Interviewer: We have a nanobody against the protein component of ribonuclease P from Cytophagales.

The target sequence: MTDRRYTLSKNERLCGKKNIQELFNEGSSFYFFPFKVYYSFNKNKTEGDHCALFTVPKRLFSKAVDRNLLKRKIKEAYRLNKPQFYNIPTSRPINIAYIYTARKMLNYSDIESSMIRCQKKLADNILNAQNDEEKN

The starting design, numbered sequentially rather than by an antibody scheme: QVKLQQSGGGLVQPGGSLRLSCAASESVSSNSAMGWYRQAPGNQRELVATIINNGIAYYADSVKGRFTISRDNAKNTVYLQMNNLEPGDTAVYYCNLREKYGYGKYSDYWGQGTQVTVSS

How does it sit?

Designer: The structures and binding effects here, though plausible, are only predictions. The binder's Thr50, Ile52, Arg98 and Lys100 meet the target's stretch from Gln84 to Thr90. Its Tyr58 lies against target Ile88 and the helix running through Lys120 to Leu127, while framework residues contact that helix farther along.

Interviewer: How does N53Y + R98F + D108Q alter the interaction?

Designer: It is predicted to be enhanced, and this becomes the working design. Binder Arg98 touched target Pro89 and hydrogen-bonded to the Thr90 backbone. Phe98 gives up that bond but spreads across Asn87, Ile88 and Pro89, a largely nonpolar patch that plausibly suits a ring. Binder positions 53 and 108 make no lasting contact before or after, though the substitutions share the credit.

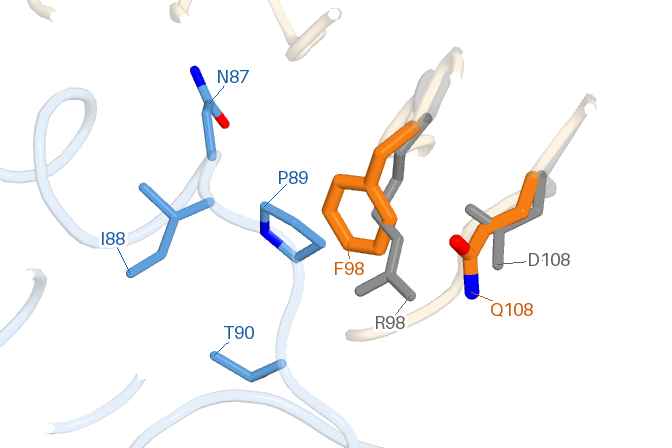
R98F and D108Q with target Asn87 to Thr90, showing old side chains in gray, new ones in orange and target residues in blue. Here and below, any dashes link polar atoms that lie close in one sampled model; the text goes by what most predictions agree on, which may be fewer bonds.

Interviewer: Suppose someone swaps in I52L + K105R. Is that an upgrade?

Designer: Yes, a predicted upgrade, and both carry forward. Binder Ile52 met target Gln84 and Asn87; Leu52 meets Gln84 and Ile88, so its different branching may reach a greasier partner. Arg105 only grazes target Glu47, where lysine had no stable contact. Binder Lys64 also gains a salt bridge to target Asp124.

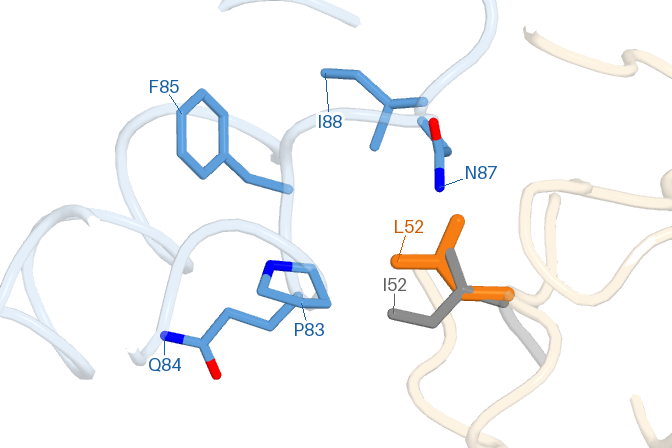
I52L with target Gln84, Asn87 and Ile88.

Interviewer: What's the binding verdict on K100R + Y106T?

Designer: Favorable: stronger predicted binding, so both join the working design. Binder Lys100 already hydrogen-bonded to target His50 and the Tyr86 backbone. Arg100 keeps those bonds, adds one to the Gly48 backbone and rests against His50. Its broad guanidinium group probably bridges these loops better. Binder position 106 stays marginal.

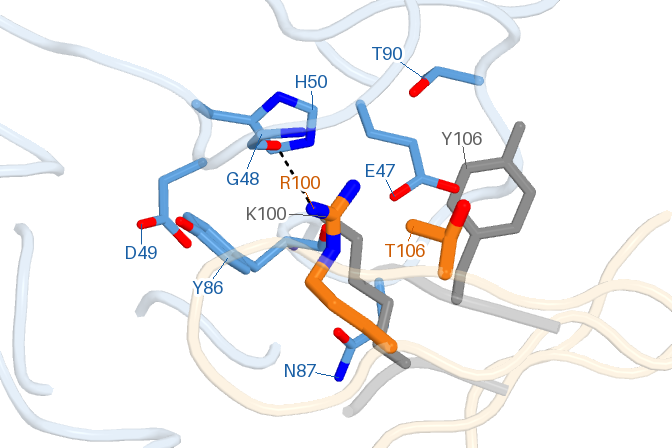
K100R and Y106T with target Glu47, Gly48, His50 and Tyr86.

Interviewer: Is S32T + F98Y + R100Y likely to be harmful?

Designer: Yes, the prediction is weaker binding, so the working design stays. Binder Tyr98 covers the same patch as phenylalanine, and position 32 still just brushes target Asn87. Tyr100 hydrogen-bonds to target Asp49 but loses arginine's bonds to Gly48, His50 and Tyr86, which seems the likeliest cost.

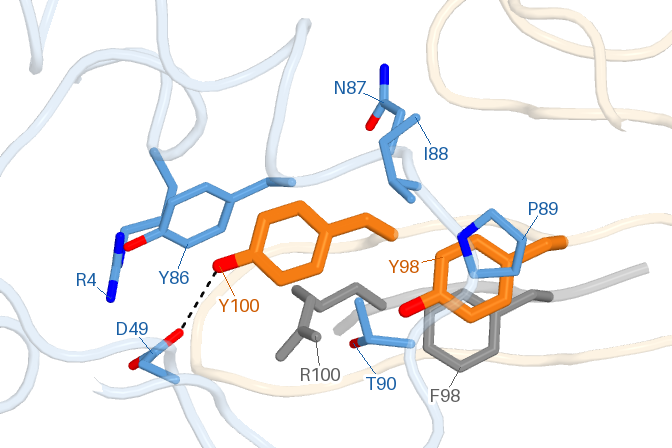
R100Y and F98Y with target Asp49 and Tyr86 to Pro89.

Interviewer: Does F98N + Y103G + T106Y improve or worsen binding?

Designer: It worsens predicted binding greatly and is dropped. Binder Asn98 hydrogen-bonds to the target's Asn87 backbone and still touches Pro89, but leaves Ile88. Gly103 gains a backbone bond to target Asp49, while Tyr106 finds no regular partner. The new bonds may not repay the lost nonpolar contact.

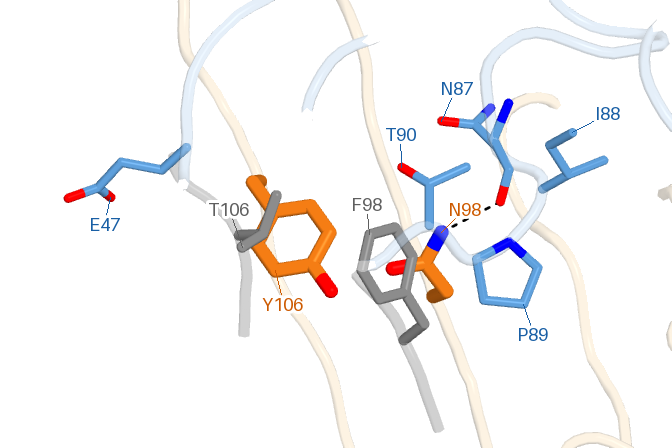
F98N and T106Y with target Glu47 and Asn87 to Pro89.

Interviewer: Would S30I + S107A be worth keeping?

Designer: Not especially; predicted binding hardly changes, and neither is kept. Binder Ile30 leans on target Arg5, which serine only skimmed, and position 107 stays out of contact. Extra contact at this edge seems to buy little.

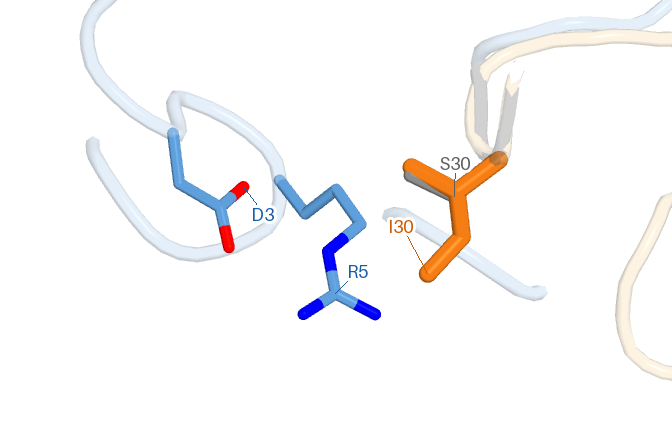
S30I with target Asp3 and Arg5.

Interviewer: What does Y58D + F98K do to the interaction?

Designer: It is sharply diminished in the prediction, so we discard the pair. The binder adopts a different pose, with its Asp58 against target Asn107, Tyr108 and Ser109, and its Lys98 disengaged. Both original rings touched target Ile88, and replacing them with charges probably removes the anchor.

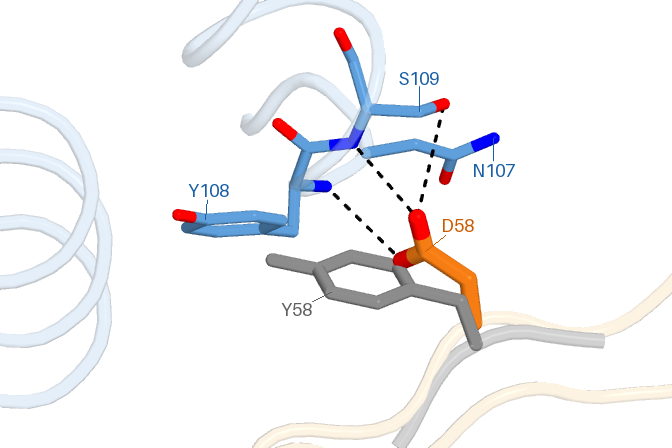
Y58D with target Asn107, Tyr108 and Ser109, with the old binder laid onto the new pose.

Interviewer: Would swapping in F98R + R105K + T106Y be an upgrade?

Designer: No, a predicted downgrade, and it is set aside. These restore starting residues. Binder Arg98 bonds to the target's Ile88 backbone and touches Pro89, but covers less than the ring did. Lys105 loses its faint contact, and Tyr106 bonds to the target's Tyr86 backbone. Again, hydrogen bonds appear not to compensate for losing phenylalanine.

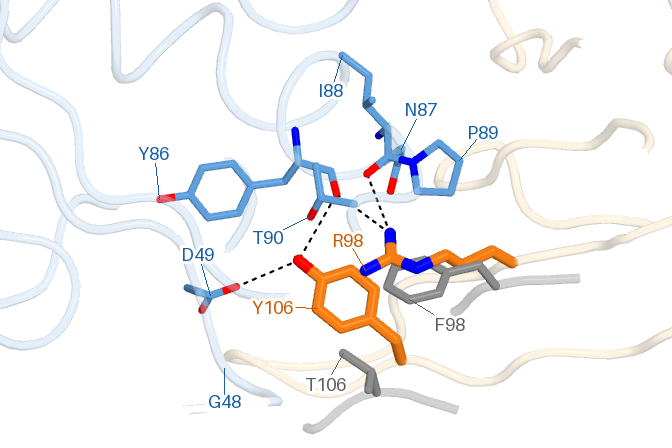
F98R and T106Y with target Tyr86 to Thr90.

Interviewer: What's the verdict on S30P + Y58K + Y103T?

Designer: Strongly unfavorable for predicted binding, so none is kept. No reliable pose emerges, leaving no new contacts to read. Binder positions 30 and 103 were peripheral, so I suspect losing Tyr58, which spanned target Ile88 and the helix and hydrogen-bonded to the Gln84 backbone. Proline could also distort its own loop.

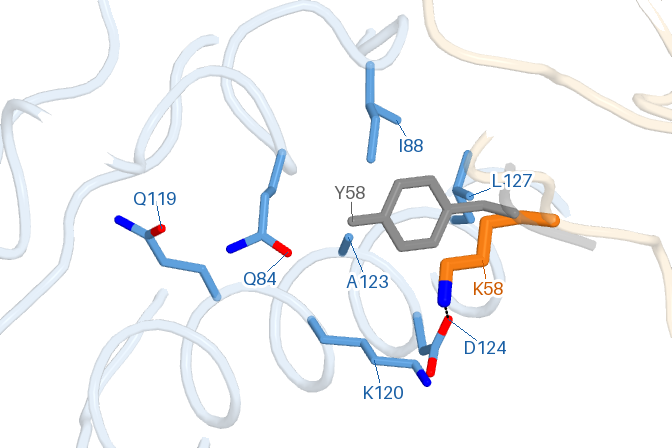
Y58K with target Gln84, Ile88, Lys120, Asp124 and Leu127.

Interviewer: Is V28A + Y103G likely to hurt binding?

Designer: No, it is predicted to be neutral, and the working design stands. Binder position 28 has no persistent contact either way. Tyr103 only brushed target Asp49, and glycine stays similarly light around Arg4, Gly48 and Asp49. That suggests Y103G was not the main problem when it accompanied F98N.

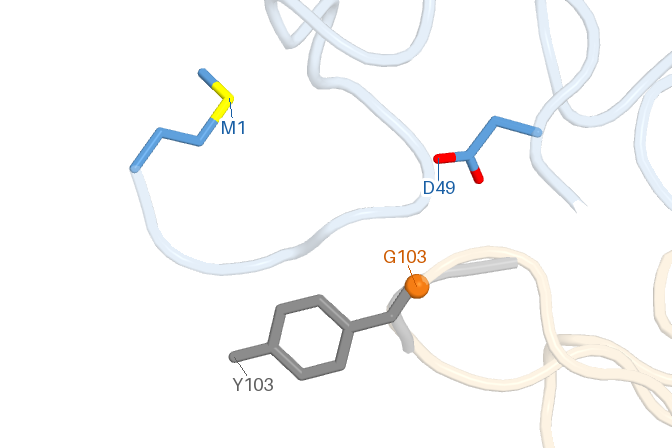
Y103G with target Met1 and Asp49.

Interviewer: Can you tell me whether L52M + F98D improves or worsens binding?

Designer: It worsens predicted binding severely and is rejected. The binder has no dependable placement. Its Leu52 and Phe98 both covered target Asn87 and Ile88. Burying a carboxylate there should be costly, though methionine's share is unknown.

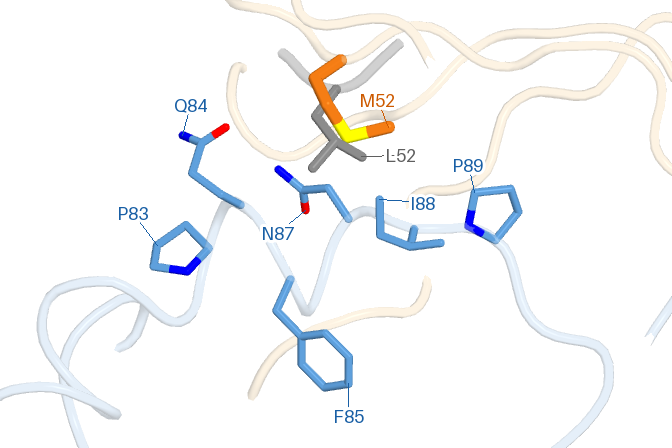
L52M with target Gln84, Asn87, Ile88 and Pro89.

Interviewer: If S30P + L52F + Y58R were adopted, would it be worth keeping?

Designer: No, predicted binding declines steeply, and the pose is too uncertain to interpret. Binder Phe52 may crowd the space leucine filled beside target Ile88, and Arg58 puts a positive charge where a ring lay near target Lys120. Proline remains a suspect too.

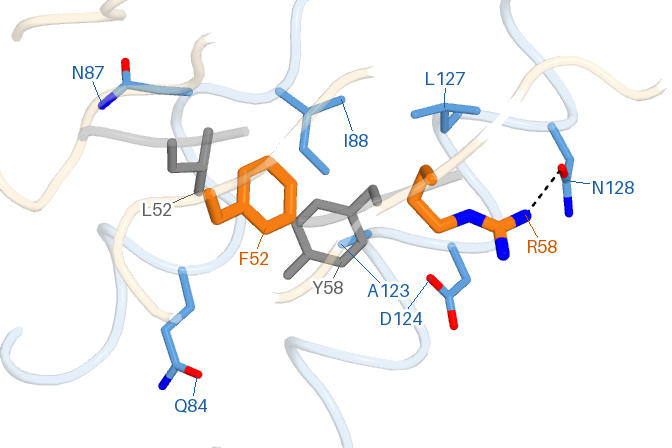
Y58R and L52F with target Asn87, Ile88, Asp124 and Leu127.

Interviewer: How does L52M + Y58H + F98W change the interaction?

Designer: The predicted interaction is greatly diminished, so these go too. Binder Met52 keeps leucine's partners and adds target Gln84. His58 retains the Gln84 bond and gains one to Asp124, but no longer reaches Leu127. Trp98 loses target Ile88. Ring size and shape may matter, though these modest contact changes don't fully explain so large a drop.

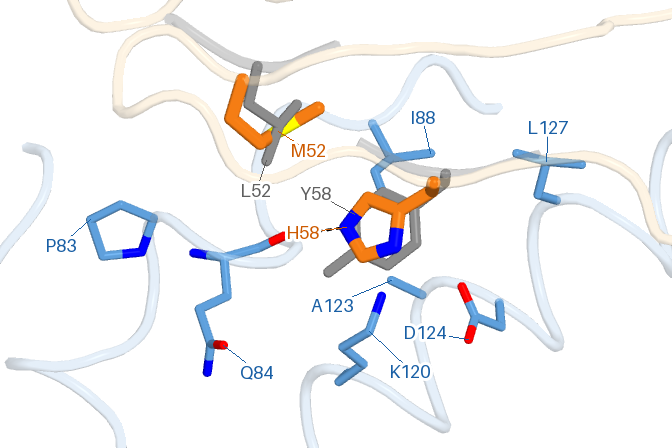
Y58H and L52M with target Gln84, Ile88, Asp124 and Leu127.

Interviewer: Suppose we swap in F98Y + R100Y alone. Is that an upgrade?

Designer: No, it is a predicted downgrade even without S32T, and is left out. Binder Tyr98 keeps its patch and adds a bond to the target's Ile88 backbone. Tyr100 again trades arginine's network for a bond to target Asp49. That points toward position 100, without clearing Tyr98.

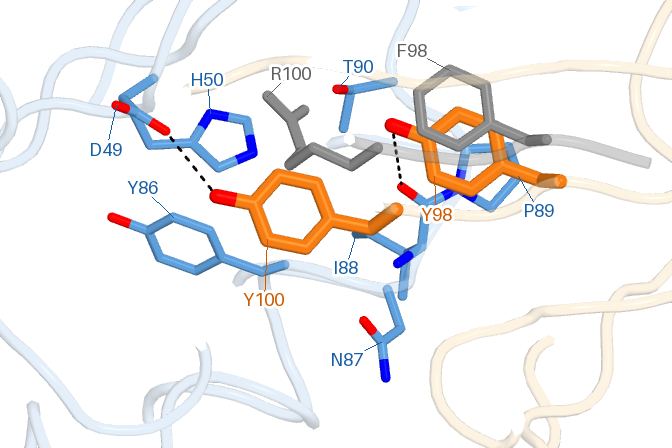
R100Y and F98Y with target Asp49, His50, Tyr86 and Ile88.

Interviewer: And the binding verdict on T50R + Y103R?

Designer: Very unfavorable in the prediction, with no credible pose, so neither stays. Binder Thr50 sat against target Pro89, where a long, charged arginine may not fit. Position 103 tolerated glycine, but that doesn't show it tolerates arginine.

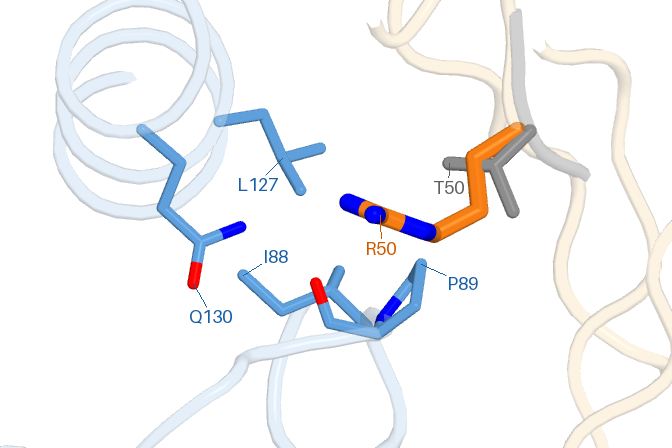
T50R with target Ile88, Pro89 and Leu127, with the variant laid onto the earlier design's pose.

Interviewer: Is Y59N + G104D likely to be harmful?

Designer: Yes, it is expected to weaken binding and is not adopted. Binder Tyr59 made a backbone hydrogen bond to target Asn128, whereas Asn59 merely grazes Asp124. Binder Gly104 bonded backbone to backbone with target Gly48, and Asp104 loses that bond. Glycine may permit a close approach that an acidic side chain resists near target Glu47 and Asp49.

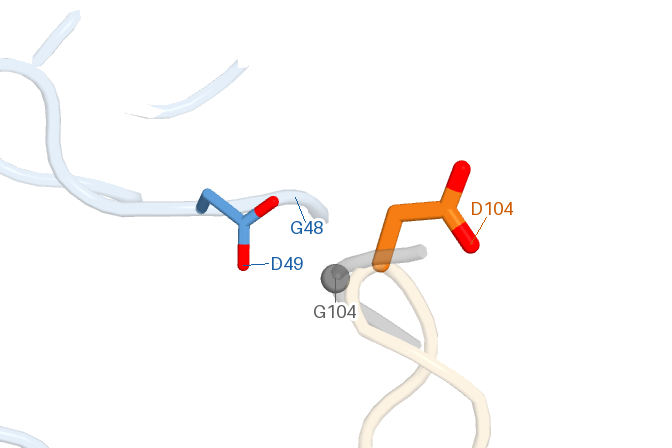
G104D with target Gly48 and Asp49.

Interviewer: Which design comes out best overall?

Designer: The working design from round three, carrying I52L + N53Y + R98F + K100R + K105R + Y106T + D108Q. It has a confidently modelled interface and is predicted to bind far better than the start.

Its sequence: QVKLQQSGGGLVQPGGSLRLSCAASESVSSNSAMGWYRQAPGNQRELVATILYNGIAYYADSVKGRFTISRDNAKNTVYLQMNNLEPGDTAVYYCNLFERYGYGRTSQYWGQGTQVTVSS

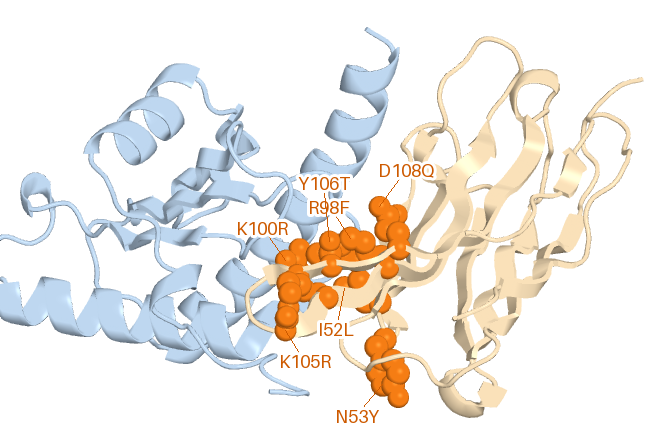
The final complex, with the target pale blue, the binder pale orange and side chains that differ from the start as orange spheres.

Interviewer: So what does this target want from a binder?

Designer: The predictions favor nonpolar cover over the target's Asn87, Ile88 and Pro89, supplied by binder Phe98, Leu52 and a compact Thr50. They favor tyrosine at binder position 58, reaching from target Gln84 and Ile88 across the helix to Leu127. Beside that core, they favor arginine at 100 to link target Gly48, His50 and Tyr86, and keeping the backbone bonds of binder Tyr59 and Gly104. The binder's Leu47 and Lys64 support the helix side, through target Leu127 and Asp124.

They disfavor charged or small polar residues at binder positions 58 and 98, a long charged one at 50, and tyrosine at 100. Even similar rings are no safe replacement in the core, while the pairs tried at 30 and 107 and at 28 and 103 make little difference. Since every round combines substitutions, each single-position preference remains an inference.